Substitutions in a minibinder modelled against a YecA family protein

The starting design was an 82-residue minibinder, modelled lying across the helices and adjoining loops of a YecA family protein from Gammaproteobacteria.

Target sequence: MLSPAELHGCLCGLLGGGLRGGEEALMAELEQALDISLHGSMADAVGTLRARAVESIGEGSFDFQPLLPDEELELSQRIEAMAQWCRGFLSGYAQARVKSEGQGDAVLPDSAEALRDFAAISQAAIDDDEEEDSNAAEEAYYELYEYLRVAAMNVMLDAGVGGDAPVPRSNDG

Starting binder: KRIYIKPNEDSIDILYKVYVIISADDGESDDALEELEEIFDEFQESDDEEEKEKLLKEFLKLFFEYYPISDSVKRILLSYLD

A model of the two together, with the target as the first chain:
């Protein structure tokens, strides 16, 4: 059963790996990267998620959010979803890079760092069941969440998602 | 308690592919790629679950040794690969 987190991660990874083109191209690459078949309401959801990712990164809005469960799920389930999101991202990124066959430049240092970090997060777990309610673990999860959100956005920005220009200069105020 | 790296063999194929992509543009990574490829091949050929677990840990340790994670994430995720 494909998780929403893994699907959204893979969509973002395809975009971050350089996949451009329309919704049909994205659907085909998602099916290949995840070895799945998309149809019906799931295909509609993919179209919506793609549009939102492109919009959230363009125009300097910076409100991109990975599709991860909220605080109603136990921390262990949220960590598992985050790991699945990162696994999806890596799969999509790799798929997009293979399709370009070196047509693009070398992987940028910041993107390579994000990929290494996502590799580690894809292996993340919490200490067994007994300590799921620790406040320190909750804070660690949200630090990872914030890191993941920003890092994914930067990889996609560097790939040109949402515009033709490099990442805009941020307002220092 | 904390969030830590727990080896997961389901991701080793993807990690290997990502590593190859990251290292393809770096001439110094040829030796690293050969070492990781050897461990990956041994993992894929092994029928011994205890040996596979050791190989997976060795693969991940070497992977992150050649391409370390950022300080931001390292501060949060404790290494479990010691």
């Amino acid at each position: 059963m494909l998780s929403p987190a893994e699907l959204h991660g893979c969509l973002c990874g395809l975009l971050g790996g350089g996949l451009r083109g329309g919704e049909e191209a994205l659907m085909a690459e998602l099916e290949q990267a995840l070895d799945i078949s998309l149809h019906g309401s799931m295909a509609d959801a993919v179209g919506t998620l793609r549009a939102r990712a492109v919009e959230s990164i363009g125009e300097g809005s910076f409100d991109f959010q990975p599709l991860l469960p909220d605080e109603e799920l136990e921390l262990s389930q949220r960590i598992e979803a985050m790991a699945q999101w990162c696994r999806g991202f890596l799969s999509g990124y790799a798929q997009a890079r293979v399709k370009s066959e070196g047509q693009g430049d070398a992987v940028l240092p910041d993107s390579a760092e994000a990929l290494r970090d996502f590799a580690a997060i894809s292996q993340a777990a919490i200490d067994d069941d007994e300590e799921e309610d620790s406040n320190a673990a909750e804070e660690a999860y949200y630090e990872l969440y914030e890191y993941l959100r920003v890092a994914a956005m930067n990889v996609m920005l560097d790939a040109g998602v949402g515009g033709d220009a490099p990442v805009p200069r941020s307002n220092d105020g | 308690k904390r969030i830590y790296i727990k080896p997961n063999e389901d991701s080793i194929d993807i990690l290997y592919k990502v590593y190859v992509i990251i290292s393809a543009d770096d001439g110094e990574s040829d030796d690293a790629l050969e070492e990781l490829e050897e461990i990956f091949d041994e993992f894929q050929e092994s029928d011994d679950e205890e040996e596979k677990e050791k190989l997976l840990k060795e693969f991940l340790k070497l992977f992150f040794e050649y391409y370390p994670i950022s300080d931001s994430v390292k501060r949060i995720l404790l290494s479990y690969l010691d």

The binder's N-terminal loop ran alongside the target, with Y4 and K6 forming backbone hydrogen bonds to target A125 and Q123. Helix 1 covered target L90, A94 and L115, helix 3 rested on target A119 and A120, and helix 4 met target E143, L144 and Y147. All structures and binding effects described here were computed and would need to be confirmed by experiment.

Each candidate was made from, and compared with, the best design so far, called the parent. Substitutions came in pairs, so neither member of a pair could be assigned the outcome alone.

1. I22L+S70N was predicted to render the binder more potent than the parent. In helix 1, L22 lay against target A112 and R116, where isoleucine had touched L115. In the loop before helix 4, N70 kept the backbone hydrogen bond to target D117, while its side chain bonded to E113 instead of D117. The longer amide and the differently branched leucine may have fitted this target helix better. Both substitutions were carried forward.

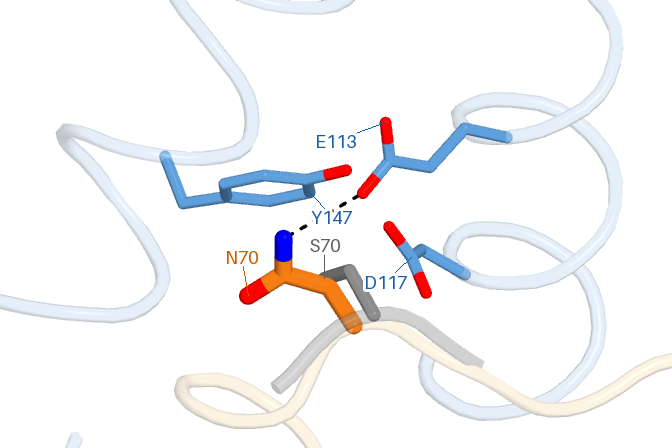
S70N beside target E113, D117 and Y147, with the old side chain gray, the new one orange and target residues blue. In every panel, a dashed line is a polar contact in that particular model; the discussion ignores those that don't recur across predictions.

2. Computationally, the binder carrying I3Y+P7S bound far less favorably than the parent. In the N-terminal loop, I3 had nestled among target I79, A140, Y141 and L144. Tyrosine reached target I126 and hydrogen-bonded to the A137 backbone but left Y141 and L144, suggesting that its polar ring fitted the hydrophobic site poorly. P7S removed a marginal contact with target Q123 and may have loosened the loop. The parent was kept.

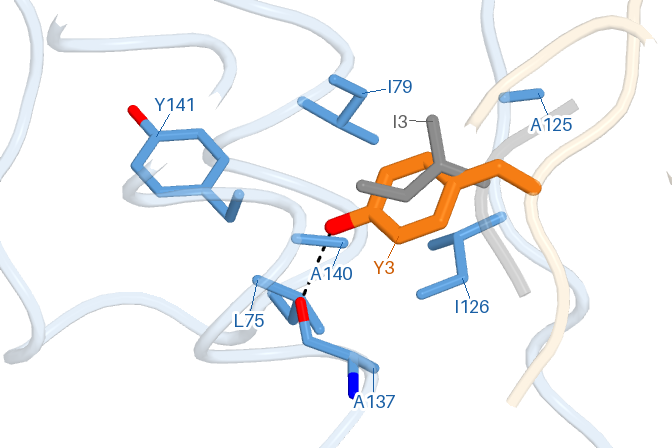
I3Y among target I79, I126, A137, A140 and Y141.

3. The binder bearing D25L+Y67E was expected to stick to the target less well than the parent. In helix 1, position 25 shifted its contact from target A106 to V107. Loop residue E67 still touched target R116 but formed no salt bridge, and binder I69 lost target A120. An opposite charge near the arginine thus brought no evident benefit, and the pair was dropped.

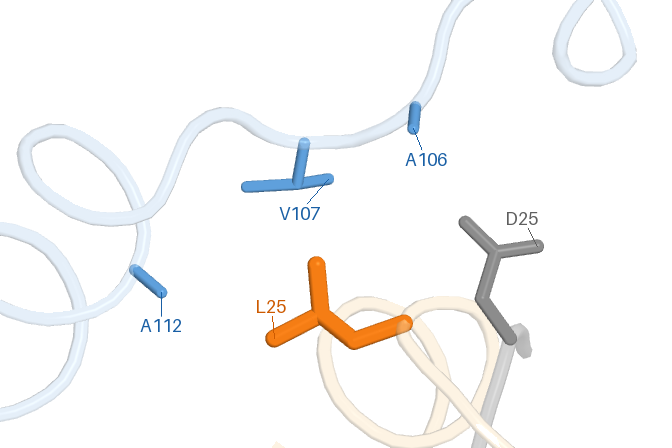
D25L near target A106, V107 and A112.

4. The predicted affinity of the K1L+F63V variant came out behind the parent's. At the N-terminus, L1 kept target I126 and added D128 but lost the backbone hydrogen bond to E130. In helix 3, F63 had only grazed target A119, and valine made no stable contact. Leucine may have suited the acidic target loop less well than lysine. Neither substitution was retained.

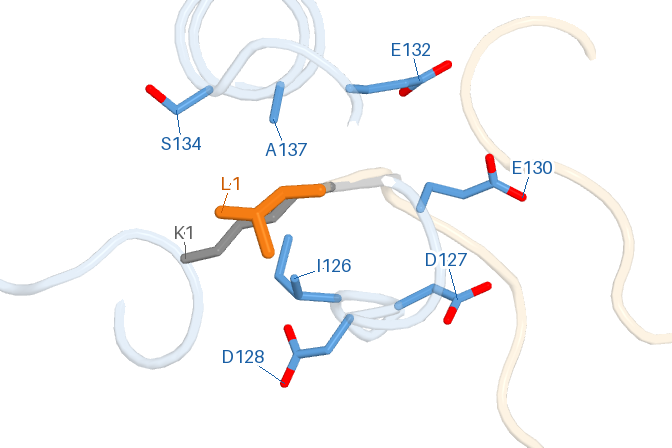
K1L beside target I126, D128, E130 and E132.

5. R2K+V73I was predicted to leave the binder about as potent as the parent. Loop residue K2 lost the backbone hydrogen bond that arginine had made to target D127. In helix 4, I73 kept target L144 and Y147 but gave up D117 and I121. Both substitutions were chemically conservative, although the contacts did not explain why the losses were tolerated. The parent stayed in place.

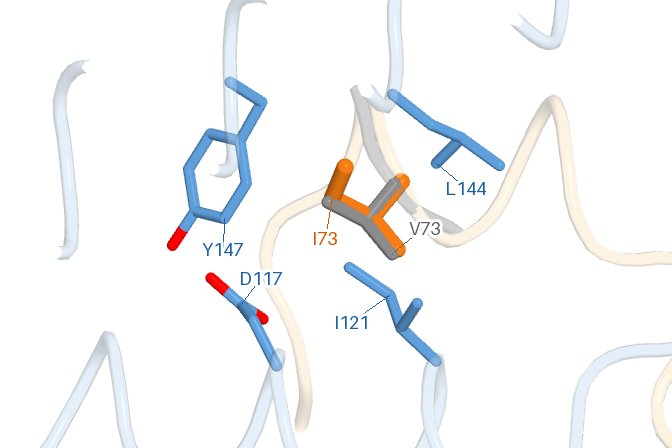
V73I with target D117, I121, L144 and Y147.

6. In the computation, the binder carrying F63I+L77W bound much less favorably than the parent. No reliable bound arrangement emerged, so the new contacts were unknown. In the parent, F63 had brushed target A119, and L77, just past helix 4, had sat against target A120 and I121. Tryptophan may have been too bulky for that surface. The candidate was discarded.

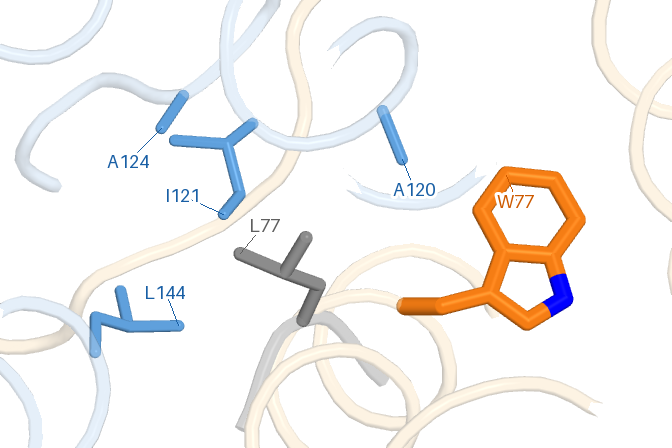
L77W with target A120, I121, A124 and L144.

7. The binder bearing I14V+V18M was predicted to hold the target far more weakly than the parent. Both positions lay in helix 1. The shorter V14 kept target L90 but lost R87, while M18 added target A94 to L90 and L115. Nearby, binder K17 and I21 lost target A94 and Y93, respectively, so the long, flexible methionine may have disturbed the seating of the helix. The parent was unchanged.

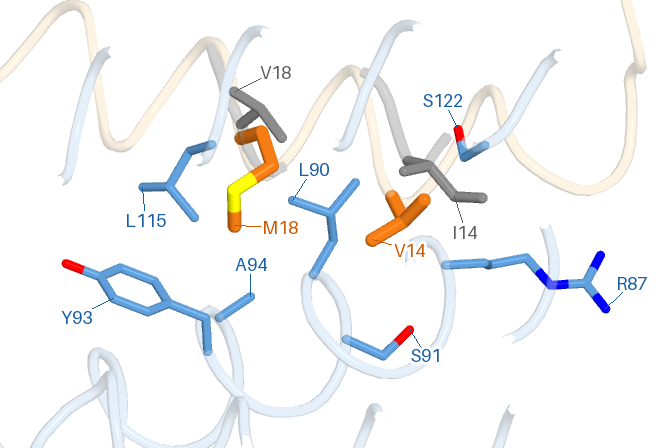
I14V+V18M facing target R87, L90, Y93, A94 and L115.

8. The computed affinity of the F64L+I69V variant fell far behind that of the parent. F64 in helix 3 had covered target A119 and A120, whereas leucine scarcely reached A120. In the following loop, I69 had touched target R116, D117 and A120, and valine kept only D117. Alanines offer a low, nonpolar surface that probably needed the reach of the larger side chains. The pair was not kept.

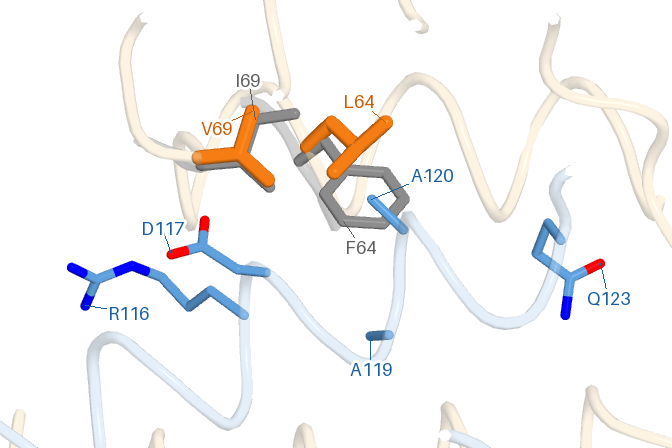
F64L+I69V over target R116, D117, A119 and A120.

9. K1W+D25Y was predicted to make the binder less potent than the parent. W1 spread over target E132, D133, A136, A137 and A140, giving up I126 and the backbone bond to E130. Y25 touched target V107 and A112 in place of A106. The wider aromatic contact apparently did not make up for what was lost, perhaps including lysine's charge beside an acidic loop. The parent was retained.

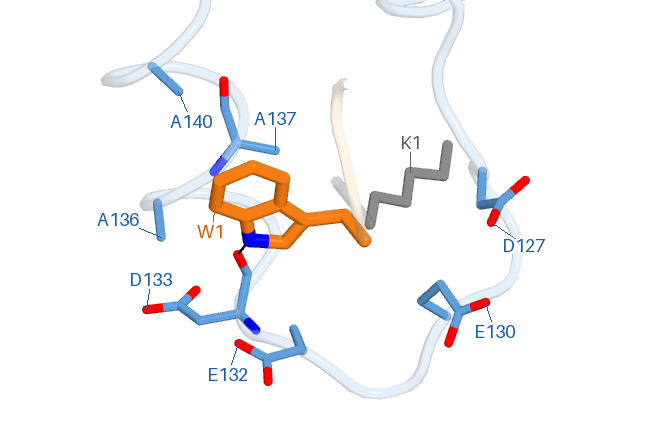
K1W near target E130, E132, D133, A137 and A140.

10. Computationally, the binder carrying Y4V+L60Y bound unfavorably compared with the parent. Loop residue V4 preserved the backbone bond to target A125 and the contact with D127, but no longer lay across A125 and I126. In helix 3, Y60 gained a hydrogen bond to target Q123, which leucine had only skimmed. Loss of the ring at position 4 may have outweighed that gain, and neither substitution went forward.

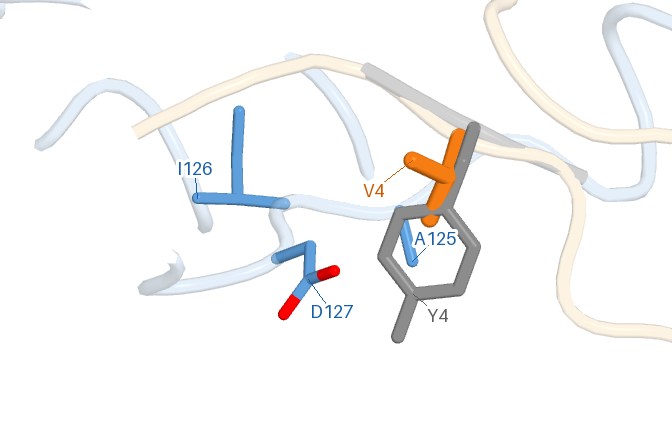
Y4V alongside target A125, I126 and D127.

11. The binder bearing F63M+I69E was expected to stick far less well than the parent. M63, like phenylalanine, hardly touched target A119. E69 formed a salt bridge with target R116 but left A120 and came close to the like-charged E113. Binder P68 and N70 also lost their hydrogen bonds to target R116 and E113, respectively. Repulsion and lost nonpolar contact plausibly cost more than the salt bridge returned. The candidate was set aside.

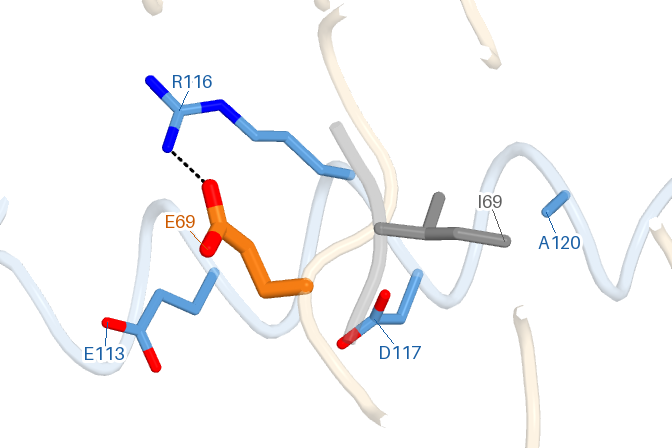
I69E among target E113, R116, D117 and A120.

12. The modelled affinity of the R2P+L77V variant came out ahead of the parent's. P2 made little contact and lacked arginine's backbone bond to target D127, but binder Y4 gained a hydrogen bond to that residue. V77 rested on target L144 instead of A120 and I121. Binder I21 and L22 picked up target R97 and L115, although binder I69 lost target R116 and D117. Proline may have stiffened the N-terminal loop, and the smaller valine may have eased the fit. This candidate became the parent.

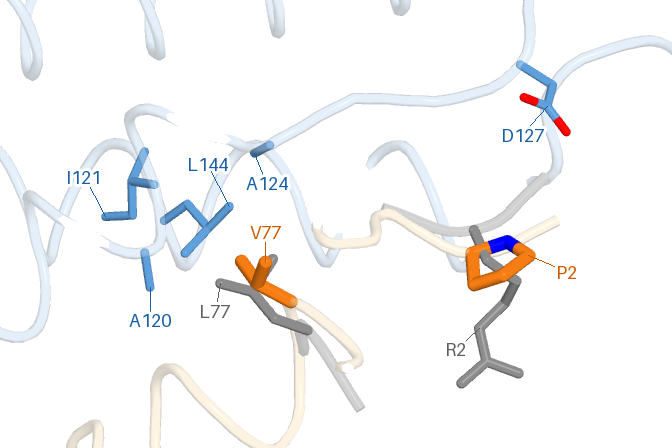
R2P+L77V with target A120, I121, D127 and L144.

13. P68V+I76R was predicted to render the binder far less potent than the parent. The variant could not be placed on the target with confidence. In the parent, loop residue P68 had bonded through its backbone to target R116, and I76 in helix 4 had lain against target A140, E143 and L144. Despite the nearby glutamate, arginine may have been ill suited to this largely nonpolar patch, and removing proline may have altered the loop. Both substitutions were dropped.

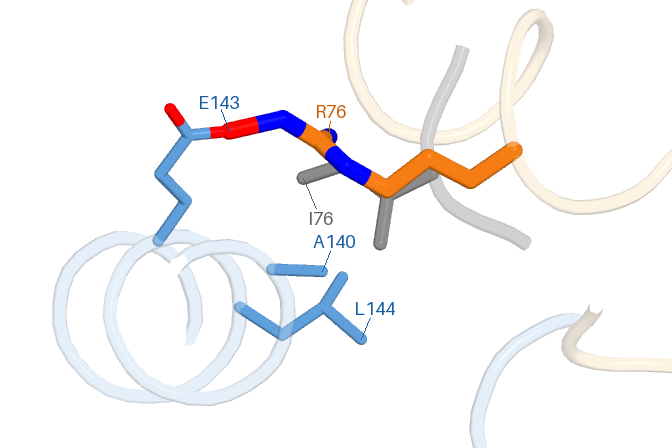
I76R with target A140, E143 and L144.

14. By computation, the binder carrying V18I+D25S bound favorably compared with the parent. In helix 1, the extra carbon of I18 reached target L115 while L90 stayed in contact, probably filling the hydrophobic space between them. S25 reproduced aspartate's contacts with target A106 and V107, including the hydrogen bond to the V107 backbone, so any contribution from serine was not evident in the contacts. Both substitutions passed into the new parent.

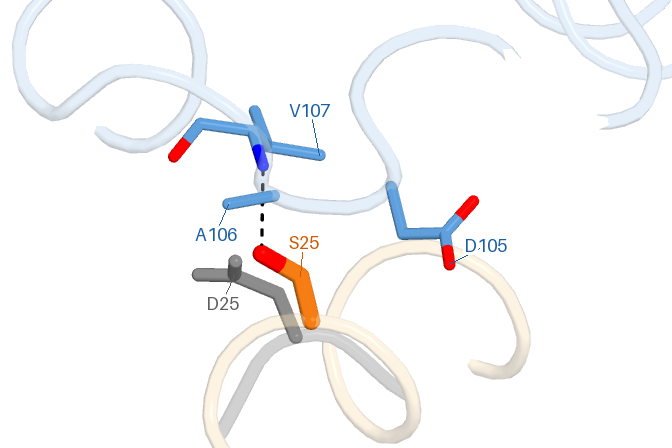
D25S beside target D105, A106 and V107.

15. The binder bearing Y4I+Y67F was predicted to stick much more weakly than the parent. I4 kept the backbone bond to target A125 but lost tyrosine's packing against A125 and I126 and its hydrogen bond to D127. F67 still leaned on target R116. The resemblance to the Y4V candidate suggested that a branched aliphatic side chain could not replace tyrosine along this target loop. The parent was kept.

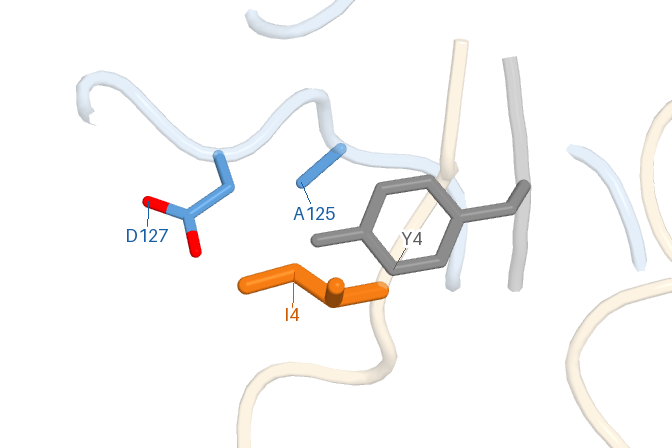
Y4I near target A125 and D127, with the old binder superimposed on the new pose.

16. The predicted affinity of the L15I+L22F variant trailed the parent's. In helix 1, I15 added target Q123 to A119, and F22 added target R116 to A112 and L115, while binder F63 lost target A119. The contacts, mostly gains, did not readily explain the result, although phenylalanine may have crowded a site that accommodated leucine. The pair was not carried forward.

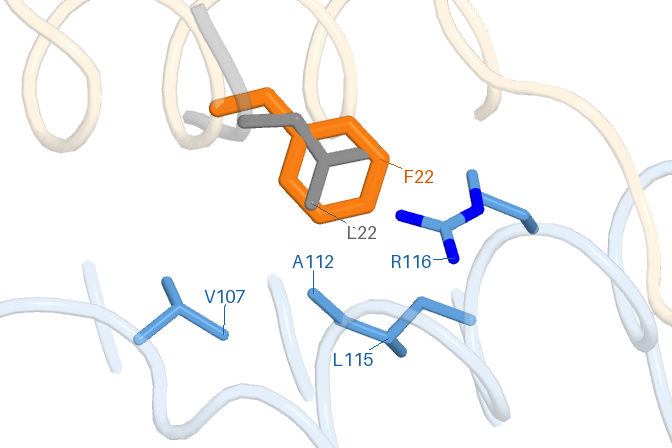
L22F among target V107, A112, L115 and R116.

17. I18N+N70F was expected to leave the binder far less potent than the parent. The modelled complex was too uncertain for contacts to be assigned. Asparagine put a polar amide where I18 had met target L90 and L115, and phenylalanine put a large nonpolar ring where N70 had bonded through its backbone to target D117. Either could have been a chemical mismatch, and the candidate was discarded.

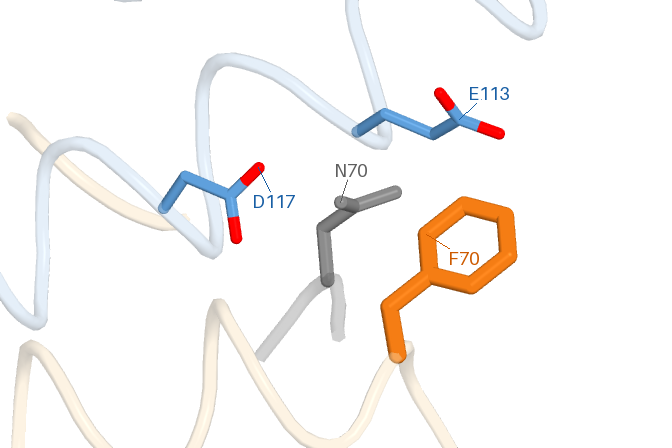
N70F near target E113 and D117, with the variant superimposed on the earlier design's pose.

18. Computationally, the binder carrying K6Y+L60V bound far less favorably than the parent. Loop residue Y6 retained lysine's backbone bond to target Q123 and its contact with A125, while V60 in helix 3 largely withdrew from Q123. Binder I3 lost target A140, and binder Y4 no longer packed against target A125 and I126. The new ring may have unsettled its neighbors in the loop. The parent was retained.

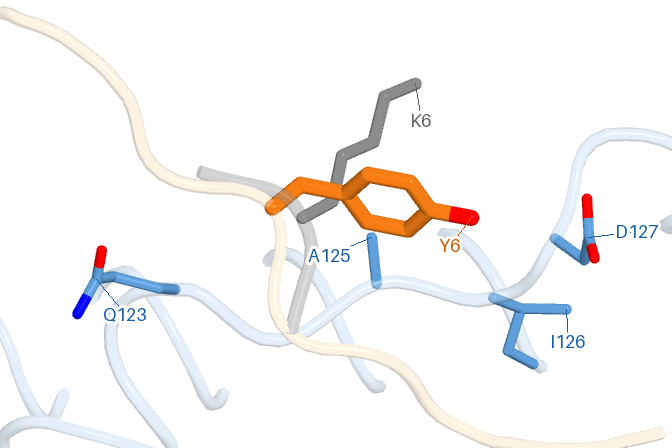
K6Y alongside target Q123, A125, I126 and D127.

The best design overall was candidate 14, which carried R2P+V18I+I22L+D25S+S70N+L77V. It was predicted to bind far better than the starting design, and its interface was modelled with confidence.

Final binder: KPIYIKPNEDSIDILYKIYVILSASDGESDDALEELEEIFDEFQESDDEEEKEKLLKEFLKLFFEYYPINDSVKRIVLSYLD

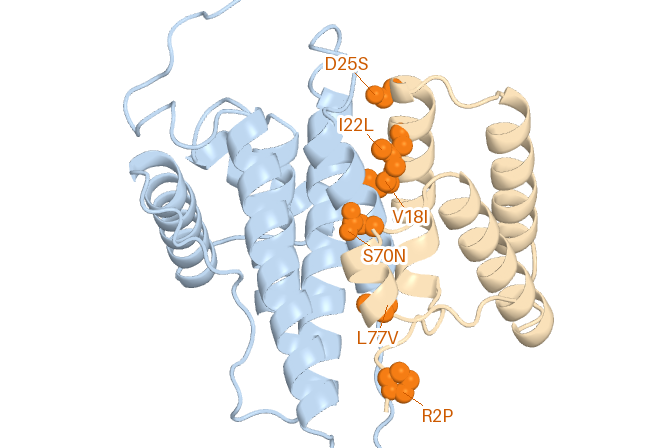
The whole final complex, with the target pale blue, the binder pale orange and side chains that differ from the start shown as orange spheres.

Within the limits of paired substitutions, the predictions favored closely sized nonpolar side chains over the target's helices. In binder helix 1, these were I14 and I18 against target L90, with I18 and L22 meeting target L115. Farther along, they were the large F64 and I69 over target A120, supported by L60 on target Q123 and F63 on target A119. Binder V73, I76 and the compact V77 gathered around target L144, and isoleucine appeared tolerable at position 73.

Around that core, the predictions favored an N-terminal loop paired through its backbone with target Q123 and A125. This loop carried lysine at position 1 near acidic target residues, proline at 2, isoleucine at 3 against target I79 and A140, and tyrosine at 4 along target A125 to D127. Small polar residues suited binder position 25, beside the backbone of target V107, and position 70, beside target D117.

The predictions disfavored candidates that put polar or charged residues at binder positions 18, 69 or 76, introduced aromatic bulk at 1, 3, 6, 22, 25, 70 or 77, or shortened the side chains at 4, 14, 60, 63, 64 or 69. An added salt bridge or hydrogen bond was not by itself enough to offset lost hydrophobic packing.